# Fitting a minibinder to a strand edge on a Chryseobacterium ABC transporter permease

An exposed strand edge poses a double chemical problem: its backbone needs hydrogen-bond partners, while the nonpolar and charged side chains around it need a complementary surface. Here the edge belonged to an ABC transporter permease from Chryseobacterium, possibly a single domain of it, and the partner was a 78-residue minibinder. All structures and outcomes were computed rather than measured, so real binding may differ.

Target sequence: MELKEDNLINIHHFLPHRAPMLMADYILELTPDKVVTSFDIKSDNIFVHNNHFVEAGLIEHSAQTSSSILGQSFFKGPDVETKVIGFITNIKKIEIFDLPEVGDTIISKATLISQYENICQIFCETFMGEKLLIRTEISLFIQEIE

Starting binder: NREEKLEKIEEKIEEALEKFLKKGGSKKKIIEELKEYVEELAEEIDDEEITIEIYEGNGTLAIFITIGDIIFFALNIF

A model of the two together, with the target as the first chain:
């Protein structure tokens, strides 16, 4: 729950994702152009196979971390009807170096590189300790729905 | 040639998403239509190493196209 700091941010207020598809636990840092998240790898996670959190899990975690940067502006909480849709397509700039195991904690750092109208470019790296696990560049689109 | 096949699948999914977004409607309807289209597309794949995985949850959708253990394409909607 907490990392011994009074201002720990619950990810539920920044993303619509919920169990079993929620792949981030806490926001550790948050500014208009940066977010840092943490996630504990548990044995019952849907992306855990043979004691490892696999590539699809790392990609989903990266996408959710990156999306939470914009949650500050567009997601008003779990009980407020959302009038926007966000989507991330074509994550071809993925570099995966290693996979974490059950029991590991992963930390992701996402930075807003640029924003033009409804399109955001976001750079995300995920670490276990000092070991880099995945590096991605993500195009996030936000569109209003009526 | 497998790479060319994968690129076509990616293009079809992206074009379908654009079409459903322009058509309008609720987020739930857009997700539903895209999911159904991708499921049909997955049934047409004639390469046993190409897999499309679909994960749906309360107003979210994630789609992965994989080749063996390698992820070629990923789409997230939320």
């Amino acid at each position: 729950m907490e990392l011994k700091e009074d201002n720990l941010i619950n990810i539920h207020h920044f993303l619509p994702h919920r169990a079993p598809m929620l792949m981030a636990d806490y926001i550790l840092e948050l500014t208009p152009d940066k977010v840092v998240t943490s996630f504990d790898i548990k044995s019952d996670n849907i992306f855990v196979h043979n004691n490892h959190f696999v590539e699809a899990g790392l990609i989903e975690h990266s996408a959710q971390t990156s999306s939470s940067i914009l949650g500050q502006s567009f997601f008003k909480g779990p009980d407020v009807e959302t009038k926007v849709i966000g989507f991330i397509t074509n994550i071809k700039k993925i570099e995966i170096f290693d996979l974490p195991e059950v029991g590991d904690t992963i930390i992701s750092k996402a930075t807003l590189i640029s924003q033009y109208e409804n399109i955001c470019q976001i750079f995300c790296e995920t670490f276990m300790g000092e070991k880099l696990l995945i590096r991605t560049e993500i195009s996030l689109f936000i569109q209003e729905i009526e | 040639n497998r790479e060319e096949k994968l690129e076509k699948i990616e293009e079809k999914i992206e074009e379908a998403l654009e079409k459903f977004l322009k058509k309008g409607g609720s987020k739930k309807k857009i997700i539903e239509e895209l999911k159904e289209y991708v499921e049909e597309l997955a049934e047409e794949i004639d390469d046993e190493e190409i897999t499309i995985e679909i994960y749906e949850g309360n107003g979210t959708l994630a789609i992965f196209i994989t080749i063996g253990d390698i992820i070629f394409f990923a789409l997230n909607i939320f």

The binder's third strand paired with the target's backbone at Gly86, Ile88 and Asn90, and its helices covered the target's Ile85 and Phe87. Each candidate was made from the parent sequence, meaning the best design up to that point.

## Arg2→Leu and Ile71→Val

The binder's Arg2, in the first helix, had no lasting target contact, while Ile71, in the third strand, lay against the target's Glu55, Ala56 and Ile59. With leucine and valine in their places, the candidate was predicted to bind far better and became the parent sequence.

Val71 kept those neighbours and added a backbone hydrogen bond to Glu55, and the binder's Asp69 reached the target's His49 and Val54. The smaller side chain may have let this region settle closer, although neither swap was tested alone.

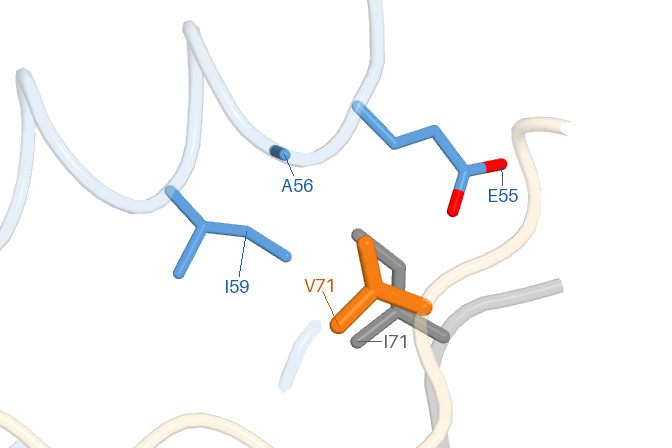
Ile71→Val beside the target's Glu55, Ala56 and Ile59, with the old side chain gray, the new one orange and target residues blue. Throughout, dashed lines are the polar contacts of just the one model drawn; the text goes by what most predictions agree on, which may be fewer bonds.

## Leu17→Ile

Leu17, in the binder's first helix, rested on the target's Phe87. Isoleucine there was predicted to bind far more weakly and was discarded. It still met Phe87, but the binder's Leu21 lost the target's Ile85, and the new Asp69 contacts vanished. Branching next to the backbone may have disturbed how the helix sat.

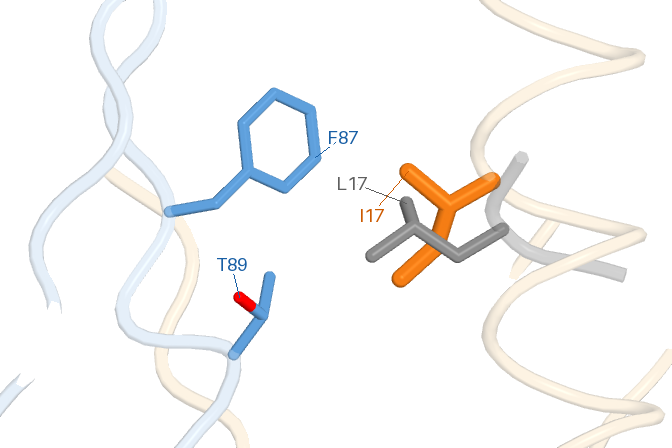
Leu17→Ile with the target's Phe87 and Thr89.

## Ala74→Gly

In the binder's third strand, Ala74 only grazed the target's Ile59, Ile88, Thr89 and Ile91. Predicted binding was much worse with glycine, so alanine stayed. Gly74 retained just faint contact with Ile88 and Thr89. Removing the methyl group probably left empty space and loosened the strand.

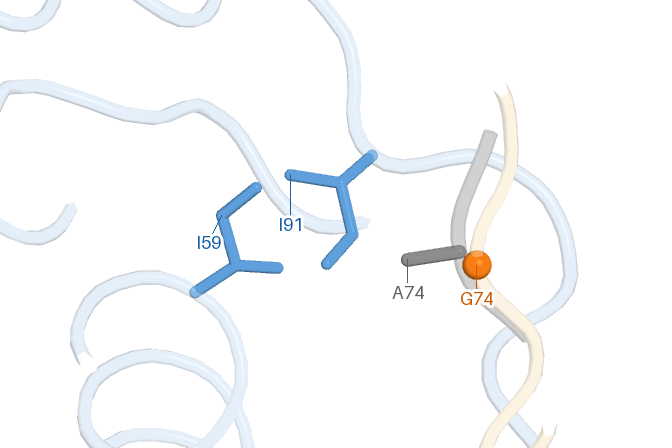
Ala74→Gly near the target's Ile59 and Ile91.

## Tyr37→Phe and Phe72→Lys

Neither Tyr37 in the binder's second helix nor Phe72 in its third strand consistently touched the target. Swapping both left predicted binding about the same, and the parent sequence stood. Lys72 brushed the target's Ile91, Lys92 and Ile94. The binder's Glu14 gained polar bonds to the target's Asn90 and Lys92, perhaps offsetting lost packing on Ile85 and Phe87.

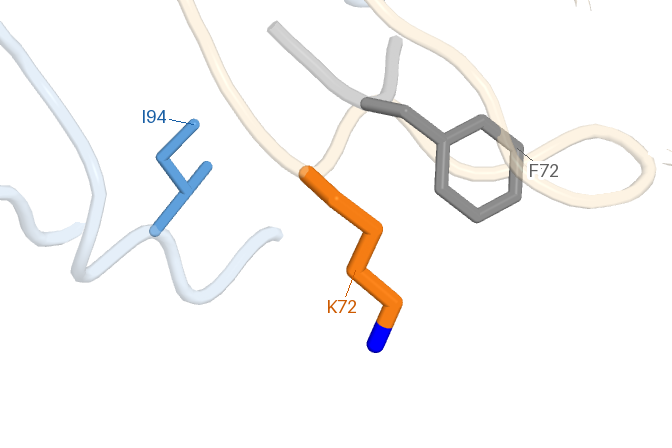
Phe72→Lys beside the target's Ile94.

## Gly25→Leu and Asn58→Tyr

Both swaps fell in binder loops, where Gly25 skimmed the target's Ile145 and Glu146 and Asn58 leaned on its Arg18. This candidate was predicted to bind worse and was dropped. Leu25 and Tyr58 scarcely reached the target's Ile145 and Pro16, respectively, and the hydrogen bond to its His49 disappeared. The added bulk apparently bought little packing, though either swap could have caused the decline.

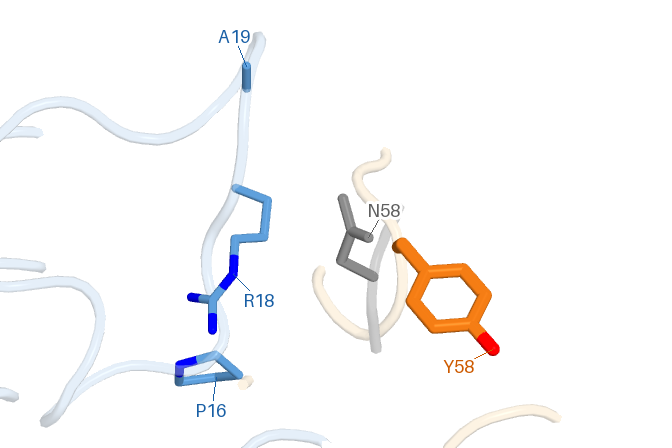
Asn58→Tyr with the target's Pro16, Arg18 and Ala19.

## Leu21→Arg

From the binder's first helix, Leu21 covered the target's Ile85, Phe87 and Gln143. The arginine candidate, predicted to bind much more weakly, was not kept. Arg21 met the target's Phe87 and Phe141 and hydrogen-bonded to Gln143, but both it and the binder's Ile30 lost Ile85. The long cationic side chain may have fitted this patch poorly despite its new bond.

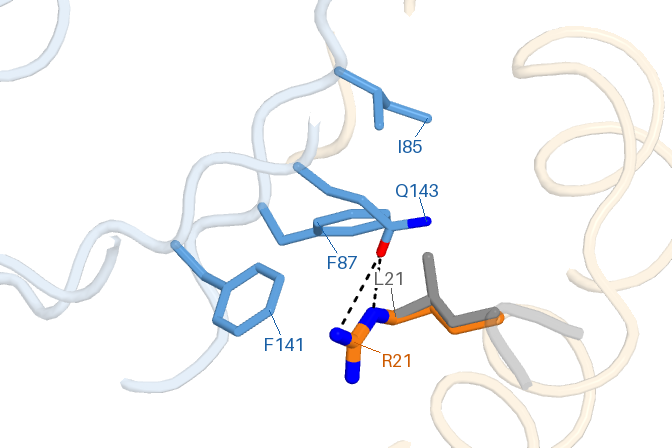
Leu21→Arg among the target's Ile85, Phe87, Phe141 and Gln143.

## Lys27→Ile

Lys27, in the binder's second helix, lay along the target's Ile85. Isoleucine weakened predicted binding, and lysine remained. Ile27 reached the target's Thr82 and Ile145 as well as Ile85, yet the binder's Asp69 lost its hold on His49 and Val54. Extra local packing may have cost fit elsewhere.

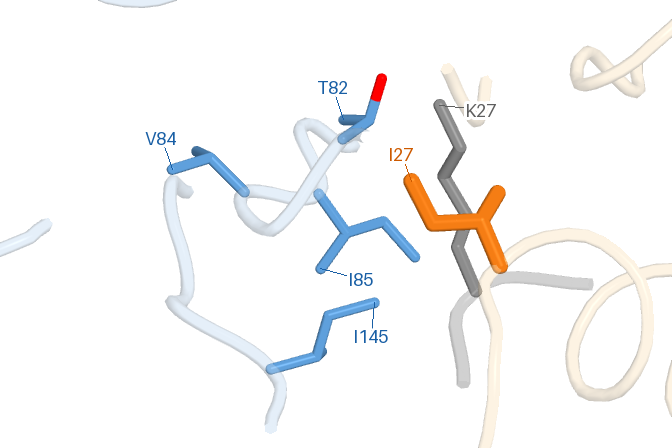
Lys27→Ile with the target's Thr82, Val84, Ile85 and Ile145.

## Thr60→Val and Ile70→Lys

Thr60, in the binder's second strand, sat against the target's Pro16 and His17, while Ile70, in the third, just reached its Glu55. The candidate was predicted to bind about as well as the parent sequence, which was retained. Val60, similar in shape to threonine, kept the same neighbours, and Lys70 formed no salt bridge despite its charge.

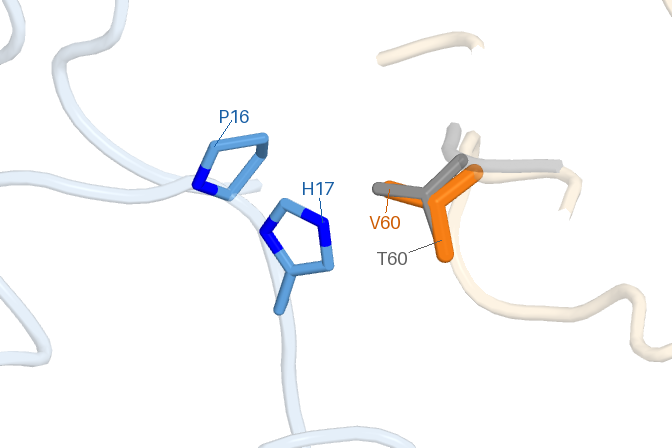
Thr60→Val beside the target's Pro16 and His17.

## Ile70→Arg

The binder's Ile70, with its slight touch on the target's Glu55, was next swapped for arginine. This candidate was predicted to bind more tightly and became the parent sequence. Arg70 formed a salt bridge with Glu55. Its longer reach and broad guanidinium group probably allowed a pairing that lysine had missed.

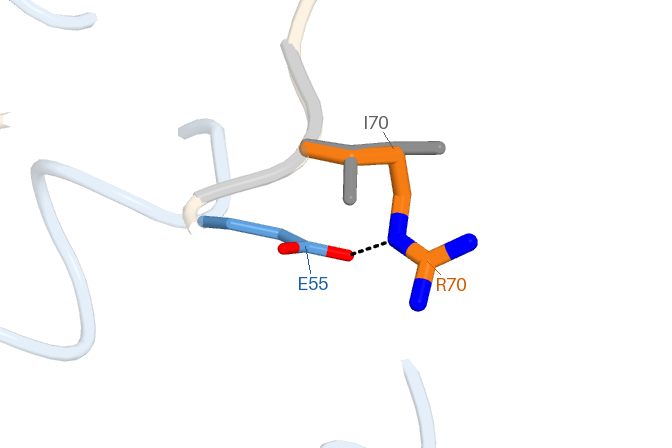
Ile70→Arg with the target's Glu55.

## Val71→Ala and Phe78→Pro

Early in the binder's third strand, Val71 contacted the target's Glu55, Ala56 and Ile59. At the far end, Phe78 nestled among the target's Pro16, His17, Ser67 and Leu140 and paired with the Gly86 backbone. Together, the swaps gave far weaker predicted binding and were rejected.

The binder shifted, Ala71 had no stable contact, and Pro78 rested on the target's Pro16, His17 and Phe87 without the Gly86 bond. Proline lacks an amide hydrogen and suits strand pairing poorly, but the loss at position 71 may also have mattered.

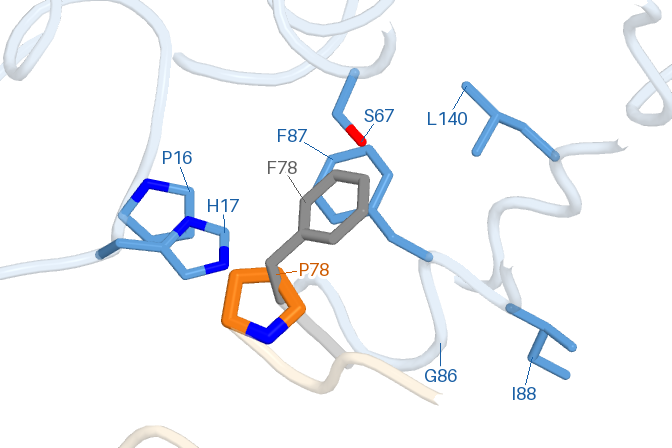
Phe78→Pro among target residues including Pro16, His17, Gly86 and Phe87.

## Ala74→Tyr and Asn76→Ser

The binder's Ala74 made only glancing contacts, while its strand neighbour Asn76 hydrogen-bonded to the target's Glu60 and Ile88 backbone. With tyrosine and serine, the candidate was predicted to bind better, and both were carried forward.

Tyr74 fitted against the target's Ile59, Glu60, Ala63, Ile88 and Ile91 and took over the Glu60 hydrogen bond, while Ser76 preserved the backbone pairing. A ring tipped with a hydroxyl plausibly suits a nonpolar hollow containing a carboxylate. Serine may have made room, but the contributions were not separated.

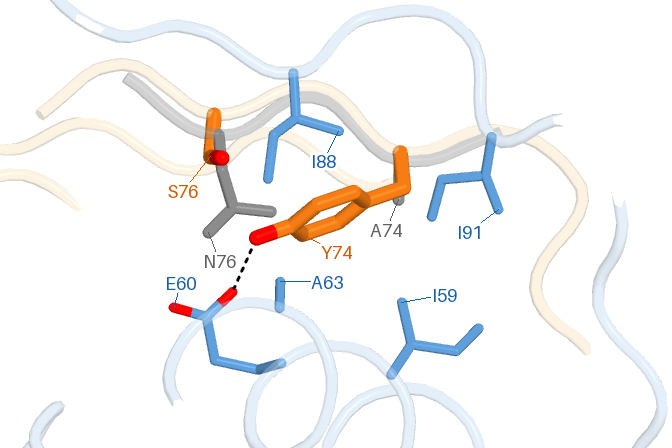
Ala74→Tyr and Asn76→Ser with the target's Ile59, Glu60, Ala63, Ile88 and Ile91.

## Phe64→Gln

Phe64, in the binder's second strand, pressed against the target's Phe47 and Ala56. Glutamine was predicted to bind far worse and was set aside. It kept contact with Ala56 and hydrogen-bonded to its backbone, but lost Phe47. The polar bond apparently could not replace aromatic packing.

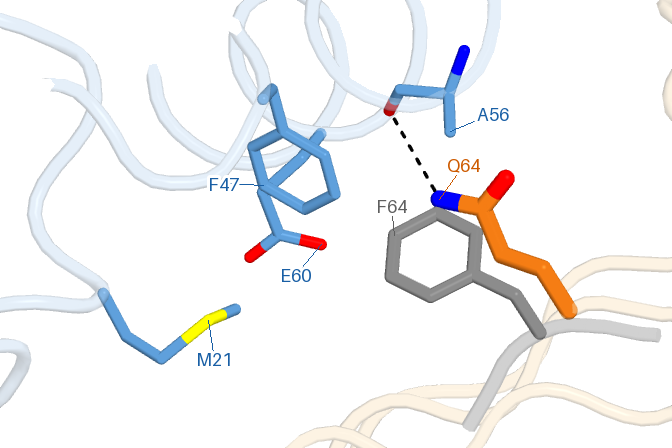
Phe64→Gln near the target's Met21, Phe47, Ala56 and Glu60.

## Arg70→Lys and Tyr74→Ile

The binder's Arg70 paired with the target's Glu55, and Tyr74 filled the hollow beside its Glu60. Much weaker binding was predicted after both were swapped, so the parent sequence stood. Lys70 made no lasting contact, and Ile74 only brushed the target's Ile88 and Thr89. Preserving charge and hydrophobicity was seemingly insufficient without the original reach and shape.

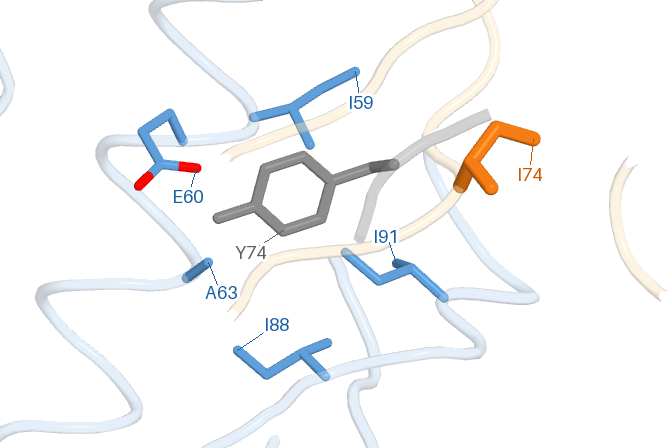
Tyr74→Ile with the target's Ile59, Glu60, Ala63, Ile88 and Ile91.

## Asn58→Tyr and Phe78→Val

The binder's loop residue Asn58 touched the target's Arg18, and Phe78 occupied a broad pocket around its His17 and Gly86. Predicted binding was essentially unchanged by these swaps, and neither was adopted. Tyr58 grazed the target's Pro16 and Arg18. Val78 touched only His17 and Gly86 but kept the backbone hydrogen bond, suggesting that pairing mattered more here than the ring.

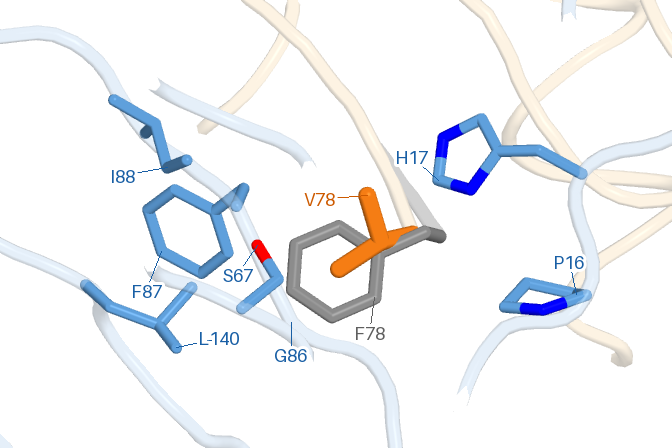
Phe78→Val among target residues including His17, Ser67, Gly86 and Leu140.

## Ile77→Leu

Ile77, in the binder's third strand, rested on the target's Ile85. Leucine was predicted to bind about equally well and was not carried forward. It kept Ile85 and added the target's Phe87, while the binder's Ile30 lost Ile85. Either aliphatic shape seemed acceptable.

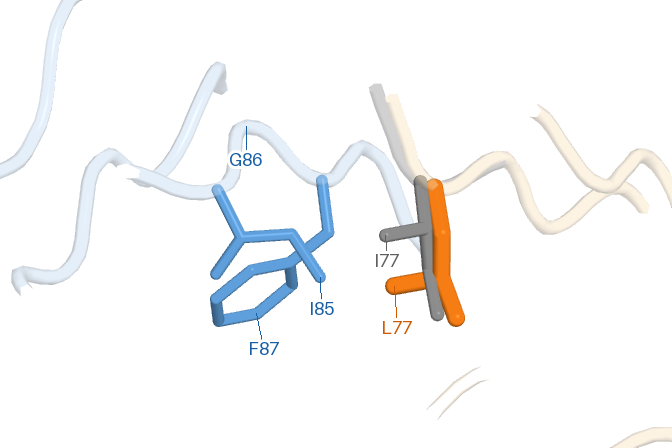
Ile77→Leu beside the target's Ile85, Gly86 and Phe87.

## Ile77→His

The same binder isoleucine, still against the target's Ile85, was then swapped for histidine. Predicted binding fell sharply, and isoleucine stayed. The candidate could not be placed reliably on the target, so no contacts explain the result. A polar ring may have been unsuited to this nonpolar patch.

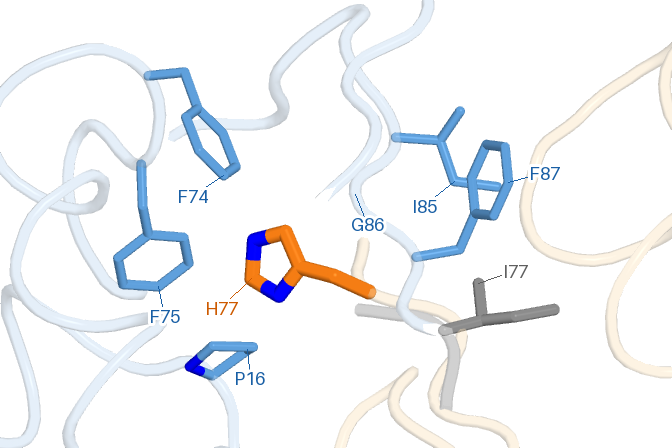
Ile77→His, overlaid on the parent sequence's pose, with target residues including Phe74, Ile85 and Phe87.

## Tyr55→Ala and Tyr74→Leu

Tyr55, in the binder's first strand, covered the target's Met21, Ile46 and Phe47, while Tyr74 bonded to its Glu60. Without these tyrosines the candidate was predicted to bind far more weakly and was discarded. Ala55 lost Ile46, and Leu74 reached only the target's Ile59 and Ile91. The binder's Ser76 picked up a Glu60 hydrogen bond, so reduced packing at either position was a likely cause.

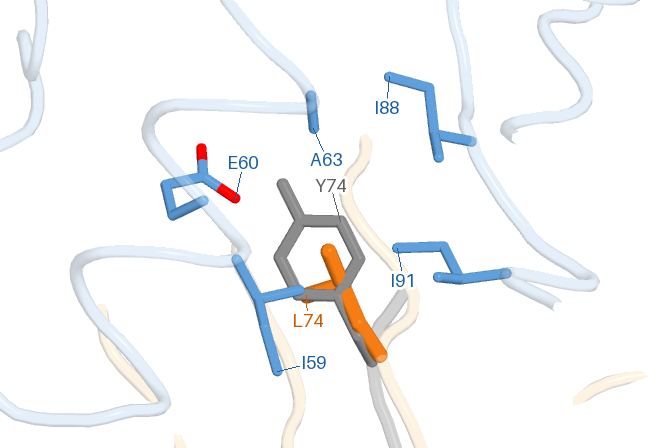
Tyr74→Leu with the target's Ile59, Glu60, Ala63, Ile88 and Ile91.

## Glu14→Arg and Leu21→Glu

In the binder's first helix, Glu14 skimmed the target's Thr89, and Leu21 covered its Ile85, Phe87 and Gln143. The swaps made little difference to predicted binding, and the parent sequence was kept. Arg14 hydrogen-bonded to the Thr89 backbone, while Glu21 retained only Phe87. The gain may have balanced the loss, or position 21 may tolerate glutamate better than arginine.

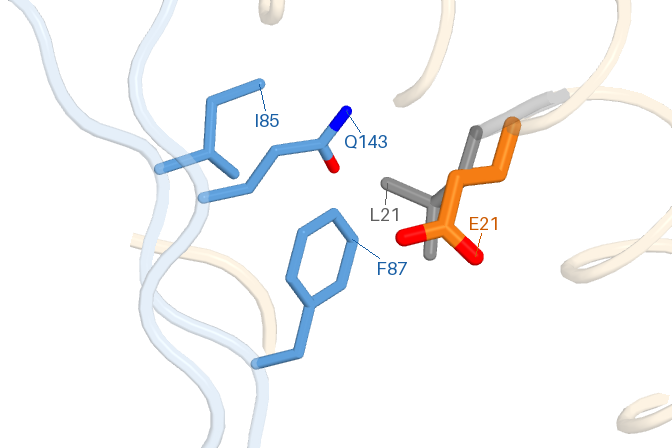
Leu21→Glu beside the target's Ile85, Phe87 and Gln143.

## The resulting design

The best design carried Arg2→Leu, Ile70→Arg, Ile71→Val, Ala74→Tyr and Asn76→Ser. It was predicted to bind far better than the starting binder, with a confidently modelled interface.

Final binder: NLEEKLEKIEEKIEEALEKFLKKGGSKKKIIEELKEYVEELAEEIDDEEITIEIYEGNGTLAIFITIGDRVFFYLSIF

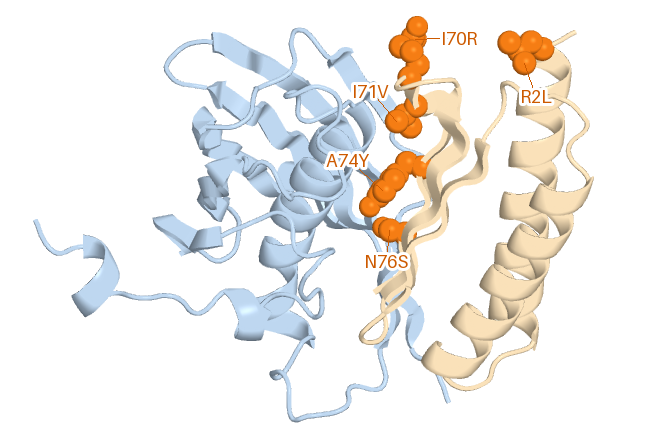
The final complex, with the target pale blue, the binder pale orange and side chains that differ from the start as orange spheres.

## What this target wants from a binder

The predictions favored a third strand paired with the target's Gly86 and Ile88 through binder positions 78 and 76. Along it, they favored arginine at 70 for the target's Glu55, valine at 71 against its Ala56 and Ile59, and tyrosine at 74, accompanied by serine at 76, for the hollow at its Glu60. Position 77 suited isoleucine or leucine, and 78 appeared to accept valine as well as phenylalanine.

Around that strand, the preferred binder kept aromatic Tyr55 and Phe64 against the target's Phe47, with Leu17, Leu21 and Lys27 over the patch formed by its Ile85 and Phe87.

The predictions disfavored isoleucine at binder positions 17 and 27, arginine at 21, glutamine at 64, glycine at 74 and histidine at 77. Paired swaps also cast doubt on leucine at 25, alanine at 55 or 71, isoleucine or leucine at 74, and proline at 78. A new hydrogen bond generally brought no predicted gain when nonpolar packing was given up to make it.